Biochemist: The target is a KTSC domain-containing protein from Verrucomicrobiales: MNTKQIHQWRASAAINSDASELALQFTDGTQGVFKNLPPMRLAALVAVLESSQRAFVTLDGSNQPWISNAPNAPGE

The starting antibody Fv is: VH: EVQLQQSGAELVRAGSSVKMSCKASGYTFTDFAMNWVKQRPGQGLEWIGYISAYFGSTKYNEKFKGKTTLTVDKSSSTAYMQLRSLTSEDSAVYFCARVLKQDEPTGFAYWGQGTTLTVSS VL: DIQMTQTTSSLSASLGDRVTISCRASQDISNYLNWYQQKPDGTVSLLIYYASKLASGVPSRFSGSGSGTDYSLTISNLEQEDIATYFCQQSRSLPWTFGGGTKLEIK

Predicted complex (target, then binder):
């Protein structure tokens, strides 16, 4: 269980403040809602999510999470 | 403190419908899906399905498709389960439950107290 | 669907005993195995998740072990409050499924 497939996602950013969030729903019935992401990080994550019909959250060898368009962490 | 408070016991006639509730407190309701579990005497526990409080989307165990409808009311932090066309097979205790952590399956750390449904013929 | 089997439906033991409850999956669940305690009043609580991780507030006399398809819950130094029914559950793939339960009684 190092990898979860994303079923759907929603990104929101406030027009008049720095508030933001990224919500992910996974195919295994779990979800994650990540709030107050730095704007550049949110933009990068959305770019990955939009780059493919399938996206995943994967843990690397240090247990750090990645959003990827492939079912494995970078360098694996 | 995370709490899941379920509605009281129901006694209903066969053929009718029932809607029970699970009110969440102590956390941001939209951060987690709500799961529902059935327990018949002597038959153990069965997962019914979940509803994402954020997306409103549902996933049902095939055994409960057509029987069960899951909904949420974000403004009251309440999840609902409706059972239709009730039979004696639906007599059970029904639990709502939430996983321990976001984005990983870690078991159900928080359970409601259960709602007992008795279906009379 | 992944079937979960607890072959022992009830178990009698004495205070202070070490008790082991077994759980078997119909296929590899890669440690996505959780244990729950249901007290006689119907209250359900999480004891162990991911095969061996102790849930918050659970006494250290509870432990989980196993891998692949075979898992166990061990209760050391059995206490009166441990009278309950114990369920395993897999969280590897939907639908989530539970074992049939093992009722623990004190002699």
């Amino acid at each position: 269980m190092n990898t979860k497939q994303i079923h759907q996602w929603r990104a929101s950013a406030a027009i008049n403040s720095d508030a933001s969030e990224l919500a992910l729903q996974f195919t295994d019935g779990t979800q994650g809602v990540f709030k107050n992401l730095p704007p550049m990080r949110l933009a990068a994550l959305v770019a990955v999510l939009e780059s493919s019909q399938r996206a995943f959250v994967t843990l690397d060898g240090s247990n750090q999470p990645w959003i990827s368009n492939a079912p494995n962490a970078p360098g694996e | 403190e995370v709490q899941l408070q379920q509605s009281g016991a129901e006694l209903v006639r066969a053929g009718s419908s029932v809607k029970m509730s699970c009110k969440a407190s102590g956390y941001t309701f939209t951060d987690f899906a709500m799961n529902w579990v059935k327990q018949r005497p002597g038959q153990g526990l069965e997962w019914i399905g979940y509803i994402s409080a954020y997306f409103g989307s549902t996933k049902y165990n095939e055994k409960f498709k057509g029987k069960t409808t899951l909904t949420v009311d974000k403004s009251s932090s309440t999840a609902y389960m409706q059972l239709r066309s009730l039979t004696s097979e639906d007599s059970a205790v029904y639990f709502c439950a939430r996983v321990l952590k976001q984005d990983e399956p870690t078991g159900f750390a928080y359970w409601g107290q259960g709602t007992t449904l008795t279906v009379s013929s | 669907d992944i079937q979960m089997t607890q072959t022992t439906s009830s178990l009698s033991a004495s205070l202070g005993d070490r008790v082991t409850i077994s759980c078997r999956a119909s296929q590899d669940i890669s440690n996505y195995l959780n244990w729950y305690q249901q007290k006689p009043d119907g209250t359900v609580s999480l004891l162990i998740y991911y095969a061996s991780k102790l849930a918050s507030g659970v006494p250290s006399r509870f432990s989980g072990s196993g891998s692949g398809t075979d898992y166990s819950l061990t209760i050391s130094n059995l206490e009166q409050e441990d009278i309950a029914t114990y369920f395993c559950q897999q969280s590897r793939s939907l639908p989530w499924t539970f074992g049939g339960g093992t009722k623990l009684e004190i002699k």

All structures and binding effects discussed here are predicted, not measured.

Numbering each chain sequentially, with target residues unprefixed, the first variant combines heavy-chain H:p.Phe32Lys and light-chain L:p.Trp96Asn. The phenylalanine grazes Gln31; the tryptophan rests against Asp28. Does predicted binding strengthen or weaken?

Structural biologist: It strengthens, making this the parent sequence. The pose shifts, H:Lys32 still grazes Gln31, and L:Asn96 has no lasting contact. Neither substitution can be credited alone.

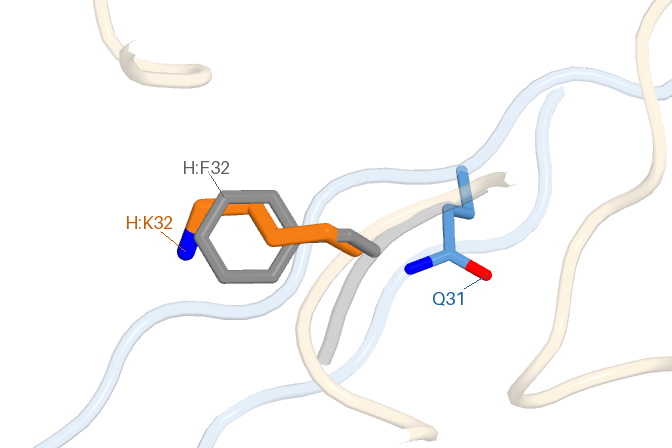
H:p.Phe32Lys near Gln31, overlaid on the new pose, with the old side chain gray, the new orange and the target blue. Throughout, dashed lines are the polar contacts of just the one model drawn; the discussion ignores those that don't recur across predictions.

Biochemist: H:Thr28 brushes Lys35, while H:Tyr54 in CDR-H2 lies against Arg10, Glu21, Ala23 and Val33, hydrogen-bonding to Glu21. What is predicted for H:p.Thr28Arg with H:p.Tyr54Ile?

Structural biologist: Decline, and a large one. No reliable binding arrangement emerges, possibly because isoleucine lacks tyrosine's ring and hydroxyl.

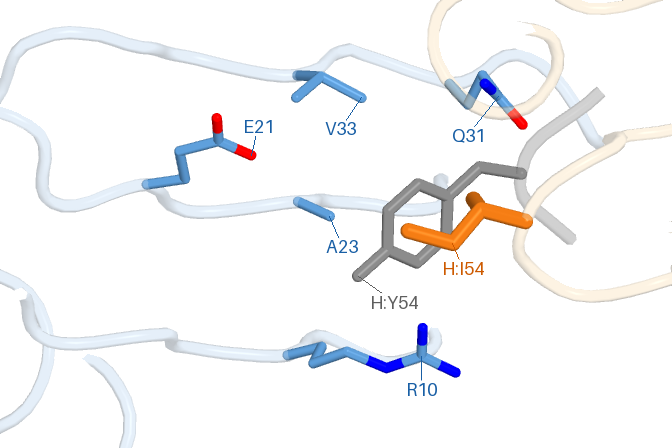
H:p.Tyr54Ile with Arg10, Glu21, Ala23 and Val33.

Biochemist: In CDR-H3, H:Asp103 currently has no stable contact. Does H:p.Asp103Leu hurt or help?

Structural biologist: It helps predicted binding and is carried forward. Leucine nestles against Phe26, Phe34 and Pro65, probably burying a hydrophobic patch that suits a carboxylate poorly.

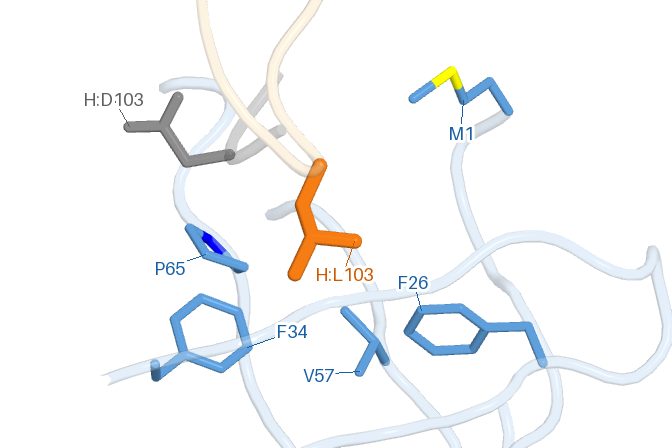
H:p.Asp103Leu with Phe26, Phe34 and Pro65, overlaid on the new pose.

Biochemist: H:Tyr54 now hydrogen-bonds to Arg10 and Glu21, and H:Pro105 touches Asn63. Following H:p.Tyr54Leu and H:p.Pro105Glu, how does the variant compare with the parent sequence?

Structural biologist: It is predicted to bind worse. H:Glu105 gains a salt bridge with Lys4 and a hydrogen bond to Asn2, but H:Leu54 only skims the surface, a loss that may outweigh them.

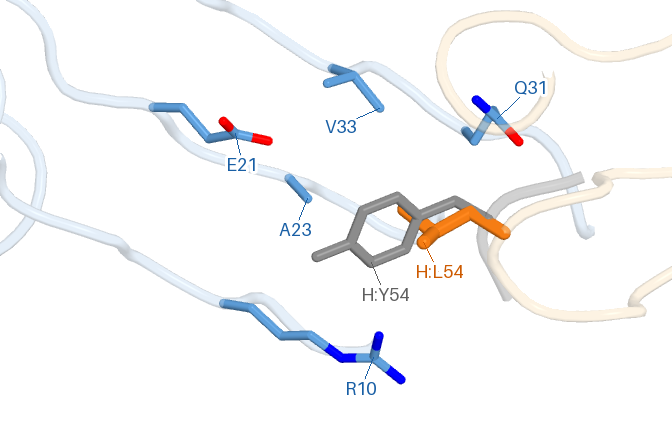
H:p.Tyr54Leu with Arg10, Glu21, Ala23 and Val33.

Biochemist: H:Ser57 hydrogen-bonds to Gln25 and the Gly29 backbone; L:Asn96 has no regular partner. How would H:p.Ser57Thr with L:p.Asn96Lys change the interaction?

Structural biologist: It would be expected to weaken it. Threonine keeps Gln25 but loses Gly29, lysine finds no partner, and H:Glu104 loses its bond to Gln64. Either substitution could be responsible.

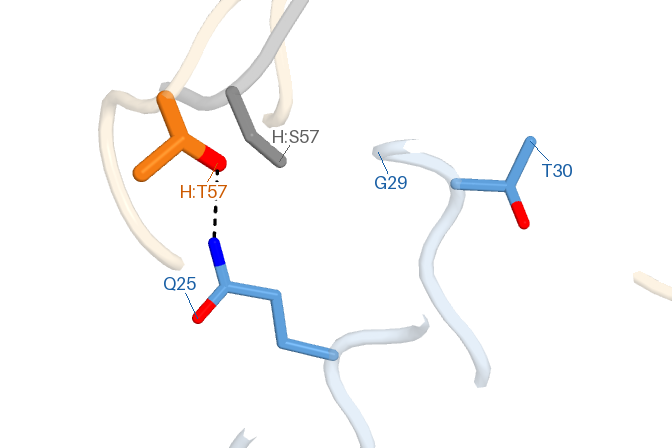
H:p.Ser57Thr with Gln25, Gly29 and Thr30.

Biochemist: H:Lys32 grazes Gln31, whereas H:Phe55 covers Gln8, Ala23, Leu24, Gln25 and Gln31. Do H:p.Lys32Phe and H:p.Phe55Leu strengthen or weaken predicted binding?

Structural biologist: They weaken it greatly, leaving the antibody's placement uncertain. Leucine may cover these target strands less well than a flat ring.

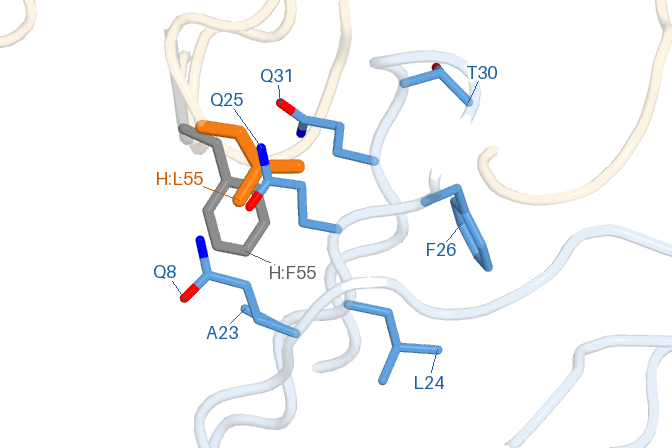
H:p.Phe55Leu on the parent's pose, with Gln8, Ala23, Leu24 and Gln25.

Biochemist: H:p.Ala53Lys and H:p.Tyr54Gly replace residues whose backbones bond to Gln31, including the tyrosine that reaches Arg10 and Glu21. The prediction, briefly?

Structural biologist: Steep decline. The complex has no dependable model. Glycine removes the side chain and may loosen the loop, while lysine could crowd it.

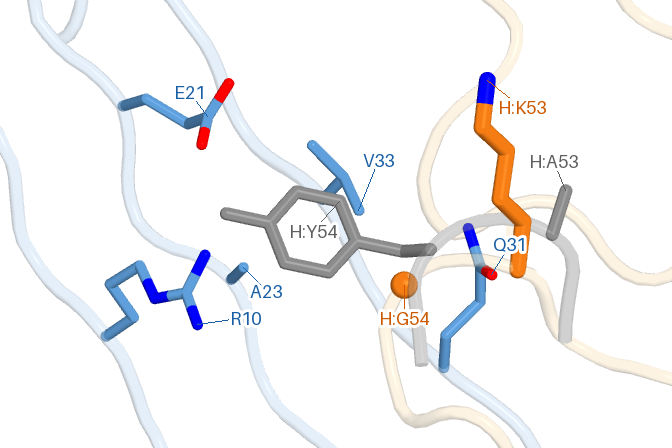
H:p.Ala53Lys and H:p.Tyr54Gly on the parent's pose, with Arg10, Glu21 and Gln31.

Biochemist: H:p.Tyr54Phe removes only the hydroxyl from that partner of Arg10 and Glu21. Does it hurt or help?

Structural biologist: It hurts predicted binding. The ring still meets Arg10, Ala23 and Val33, but the side-chain hydrogen bonds vanish, suggesting that the hydroxyl itself matters.

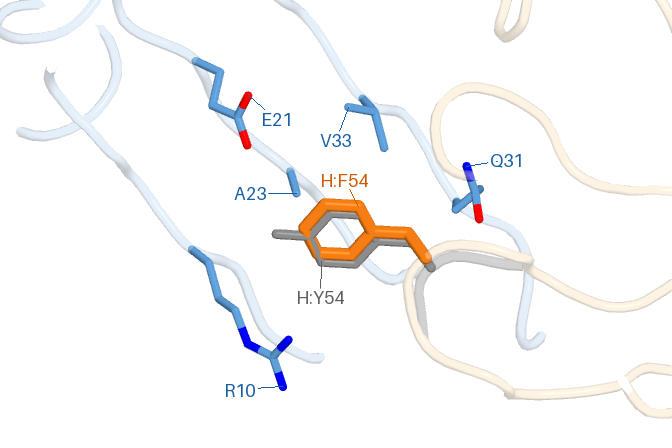
H:p.Tyr54Phe with Arg10, Glu21, Ala23 and Val33.

Biochemist: With H:p.Tyr54His putting a polar ring at that same site, how does binding compare?

Structural biologist: It is predicted to be worse than the parent's. Histidine retains Ala23, Val33 and the backbone bond to Gln31, but seems too short to engage Arg10 and Glu21.

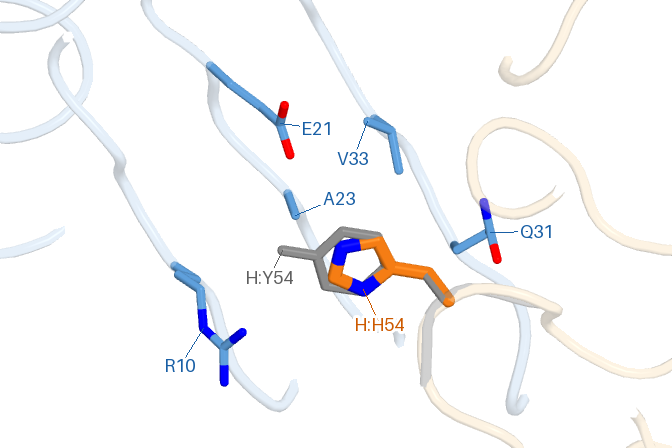
H:p.Tyr54His with Arg10, Glu21, Ala23 and Val33.

Biochemist: H:Leu103 occupies the Phe26, Phe34 and Pro65 patch, and L:Tyr50 hydrogen-bonds to Asn63. How would H:p.Leu103Asn with L:p.Tyr50Gly change the interaction?

Structural biologist: It would weaken it sharply, according to the prediction, which yields no trustworthy arrangement. Polar asparagine probably suits the patch badly, though losing the tyrosine may contribute.

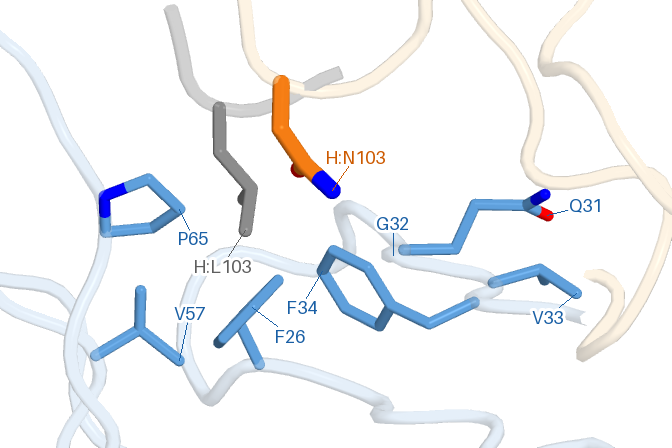
H:p.Leu103Asn with Phe26, Phe34 and Pro65.

Biochemist: H:Tyr50 bonds to the Asp28 backbone and lies over Gly29 and Thr30; L:Arg92 brushes Met1 and Asn2. Do H:p.Tyr50Asp and L:p.Arg92Tyr strengthen or weaken binding?

Structural biologist: They are predicted to weaken it severely. The docking is unresolved, but aspartate might both sacrifice ring contact and repel Asp28.

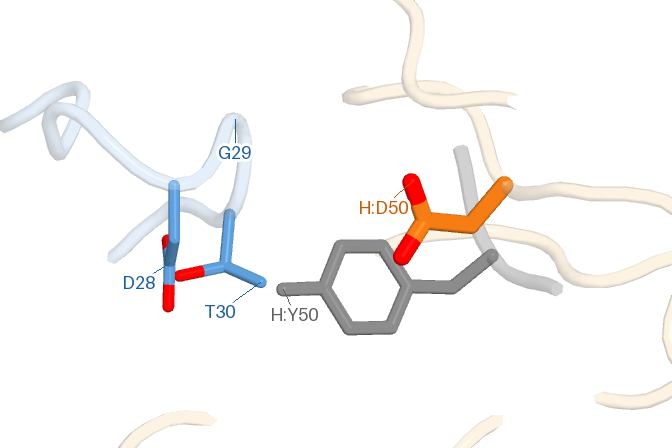
H:p.Tyr50Asp with Asp28, Gly29 and Thr30.

Biochemist: In CDR-H1, H:Lys32 and H:Ala33 lightly contact Gln31, the alanine also Thr30. A verdict on H:p.Lys32Phe with H:p.Ala33Thr?

Structural biologist: Improvement, as predicted binding goes, so this becomes the parent sequence. Both new residues make only glancing contact, but the pose shifts and H:Phe55 regains Trp9 and Arg10, contacts lost in the first variant. The benefit may be indirect.

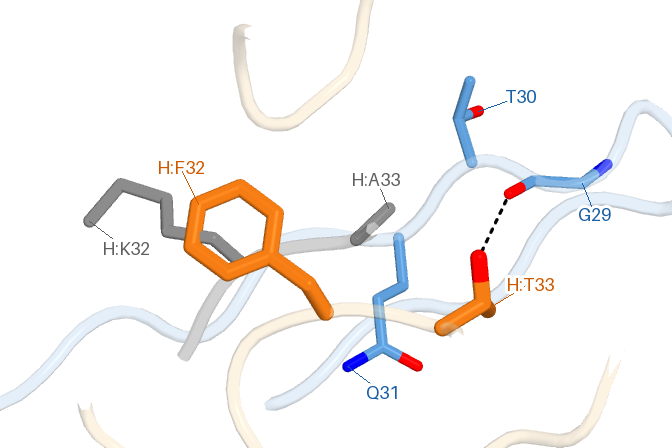
H:p.Lys32Phe and H:p.Ala33Thr with Gly29, Thr30 and Gln31.

Biochemist: H:Phe55 now spans Gln8 to Arg10 and Ala23 to Gln25, while H:Leu103 holds its hydrophobic patch. Do H:p.Phe55Thr and H:p.Leu103Asn hurt or help?

Structural biologist: They hurt predicted binding badly, and no convincing complex forms. Small polar residues presumably strip away hydrophobic contact at both sites.

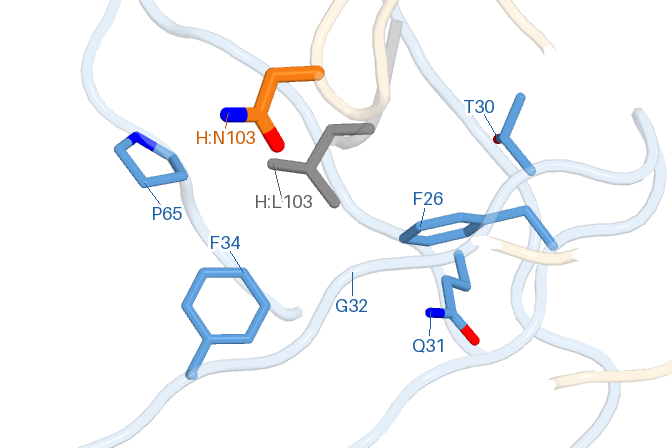
H:p.Leu103Asn with Phe26, Phe34 and Pro65.

Biochemist: The H:Leu103 backbone also bonds to Lys4, Thr30 and Gln31, and H:Pro105 touches Thr30. Following H:p.Leu103Gln and H:p.Pro105Arg, how does the variant compare?

Structural biologist: It is predicted to bind far worse. Glutamine keeps both phenylalanines but loses Pro65 and Thr30; arginine forms a salt bridge with Asp28 yet approaches Lys4. Burying an amide and crowding positive charges could both be costly.

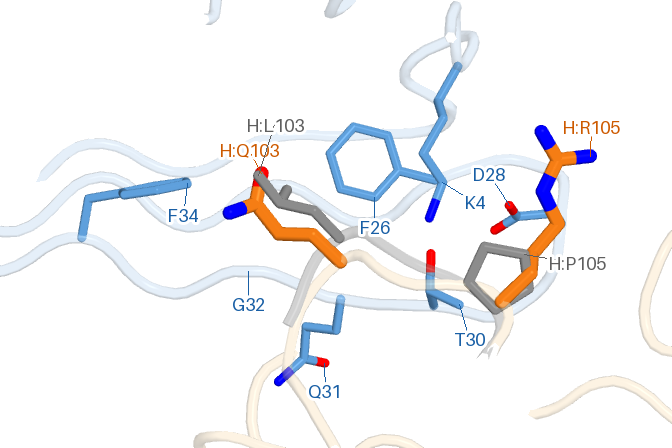
H:p.Leu103Gln and H:p.Pro105Arg with Lys4, Phe26, Asp28 and Phe34.

Biochemist: H:Ser57 hydrogen-bonds to Gln25, and L:Tyr32 to the Met1 backbone. How would H:p.Ser57Thr with L:p.Tyr32Asn change the interaction?

Structural biologist: It would be expected to strengthen it, and both are kept. Threonine retains Gln25, while asparagine has no persistent contact. CDR-H3 readjusts: H:Val99 meets Thr30 and the H:Gln102 backbone bonds to Lys4, as bonds to Thr30, Gln31 and Val33 disappear. These exchanges don't clearly explain the gain. With a different parent and companion substitution the same threonine fares worse, so context probably matters.

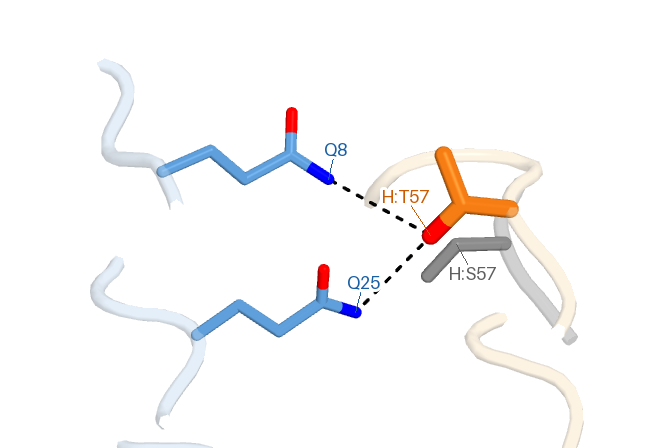
H:p.Ser57Thr with Gln8 and Gln25.

Biochemist: H:Phe55 still spans its strands, and L:Ser91 has no consistent contact. Do H:p.Phe55His and L:p.Ser91Tyr strengthen or weaken predicted binding?

Structural biologist: They weaken it greatly. L:Tyr91 reaches Thr30, but histidine loses Arg10 and Leu24. A smaller, more polar ring probably fits this surface poorly, though its effect isn't isolated.

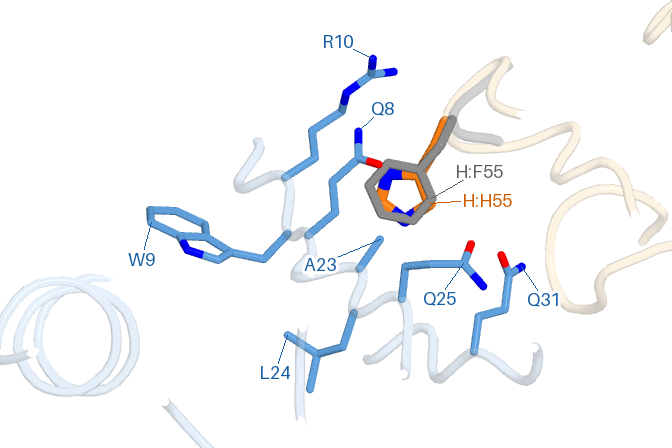
H:p.Phe55His with Gln8, Trp9, Arg10 and Leu24.

Biochemist: L:Ala55 in CDR-L2 makes no sustained contact. What is the predicted consequence of L:p.Ala55Gln?

Structural biologist: None, essentially, so the parent sequence stays. Glutamine doesn't engage the target either, which likely explains it.

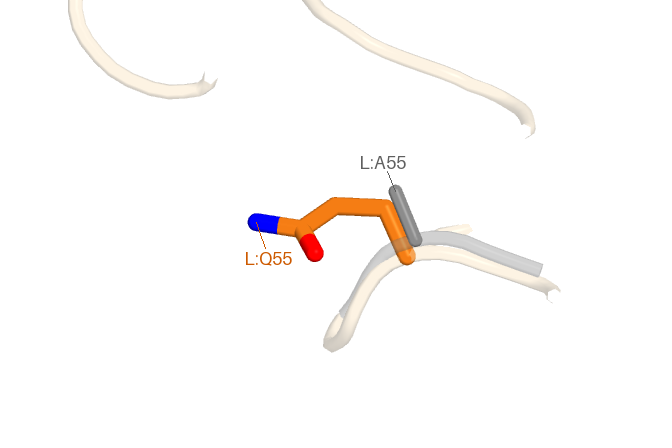
L:p.Ala55Gln, with no target residue near enough to show.

Biochemist: H:Gln102 lies against Gln31 and Gly32 and bonds to Lys4. Does H:p.Gln102Ser hurt or help when H:p.Phe55Pro also replaces the strand-covering phenylalanine?

Structural biologist: The pair hurts predicted binding severely, with no well-defined placement. Proline removes the aromatic surface and may distort CDR-H2; serine could lose contact too.

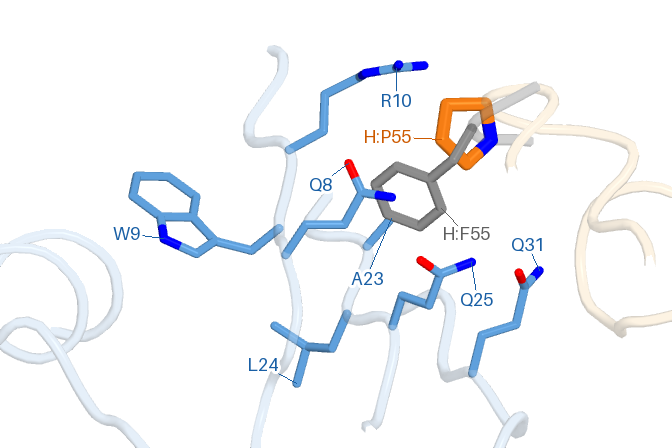
H:p.Phe55Pro on the parent's pose, with Gln8, Trp9, Arg10 and Leu24.

Biochemist: Which design is best overall?

Structural biologist: The one carrying H:p.Ala33Thr, H:p.Ser57Thr, H:p.Asp103Leu, L:p.Tyr32Asn and L:p.Trp96Asn, with H:Phe32 restored. It is predicted to bind far better than the start, through a confidently modelled interface.

Its sequence is: VH: EVQLQQSGAELVRAGSSVKMSCKASGYTFTDFTMNWVKQRPGQGLEWIGYISAYFGTTKYNEKFKGKTTLTVDKSSSTAYMQLRSLTSEDSAVYFCARVLKQLEPTGFAYWGQGTTLTVSS VL: DIQMTQTTSSLSASLGDRVTISCRASQDISNNLNWYQQKPDGTVSLLIYYASKLASGVPSRFSGSGSGTDYSLTISNLEQEDIATYFCQQSRSLPNTFGGGTKLEIK

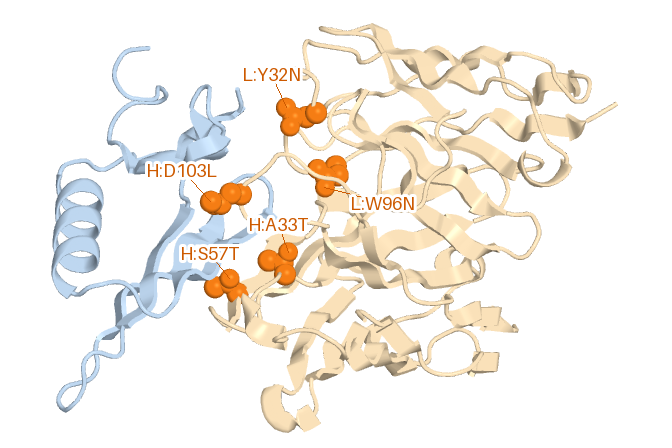
The final complex, with the target pale blue, the binder pale orange and changed side chains as orange spheres.

Biochemist: What does this target want from a binder?

Structural biologist: The predictions favor heavy-chain loops covering its strands. They favor hydrophobic H:Leu103 against Phe26, Phe34 and Pro65, the only gain traced to a single substitution. At H:Tyr54 they favor both a ring over Ala23 and Val33 and a hydroxyl reaching Glu21. Nonpolar, aromatic H:Phe55 across Gln8 to Arg10 and Ala23 to Gln25 also appears important, as may H:Tyr50 over Gly29, though that evidence comes from paired substitutions.

Around these, small hydroxyl residues supply hydrogen bonds: H:Thr33 to the Gly29 backbone, H:Ser52 to Gln31 and H:Thr57 to Gln25. H:Asp31 pairs with Lys35, while the light chain offers little beyond L:Leu94 against Asp28. The predictions disfavor replacing the CDR-H2 aromatics or making H:Leu103 polar, even when a new salt bridge forms elsewhere.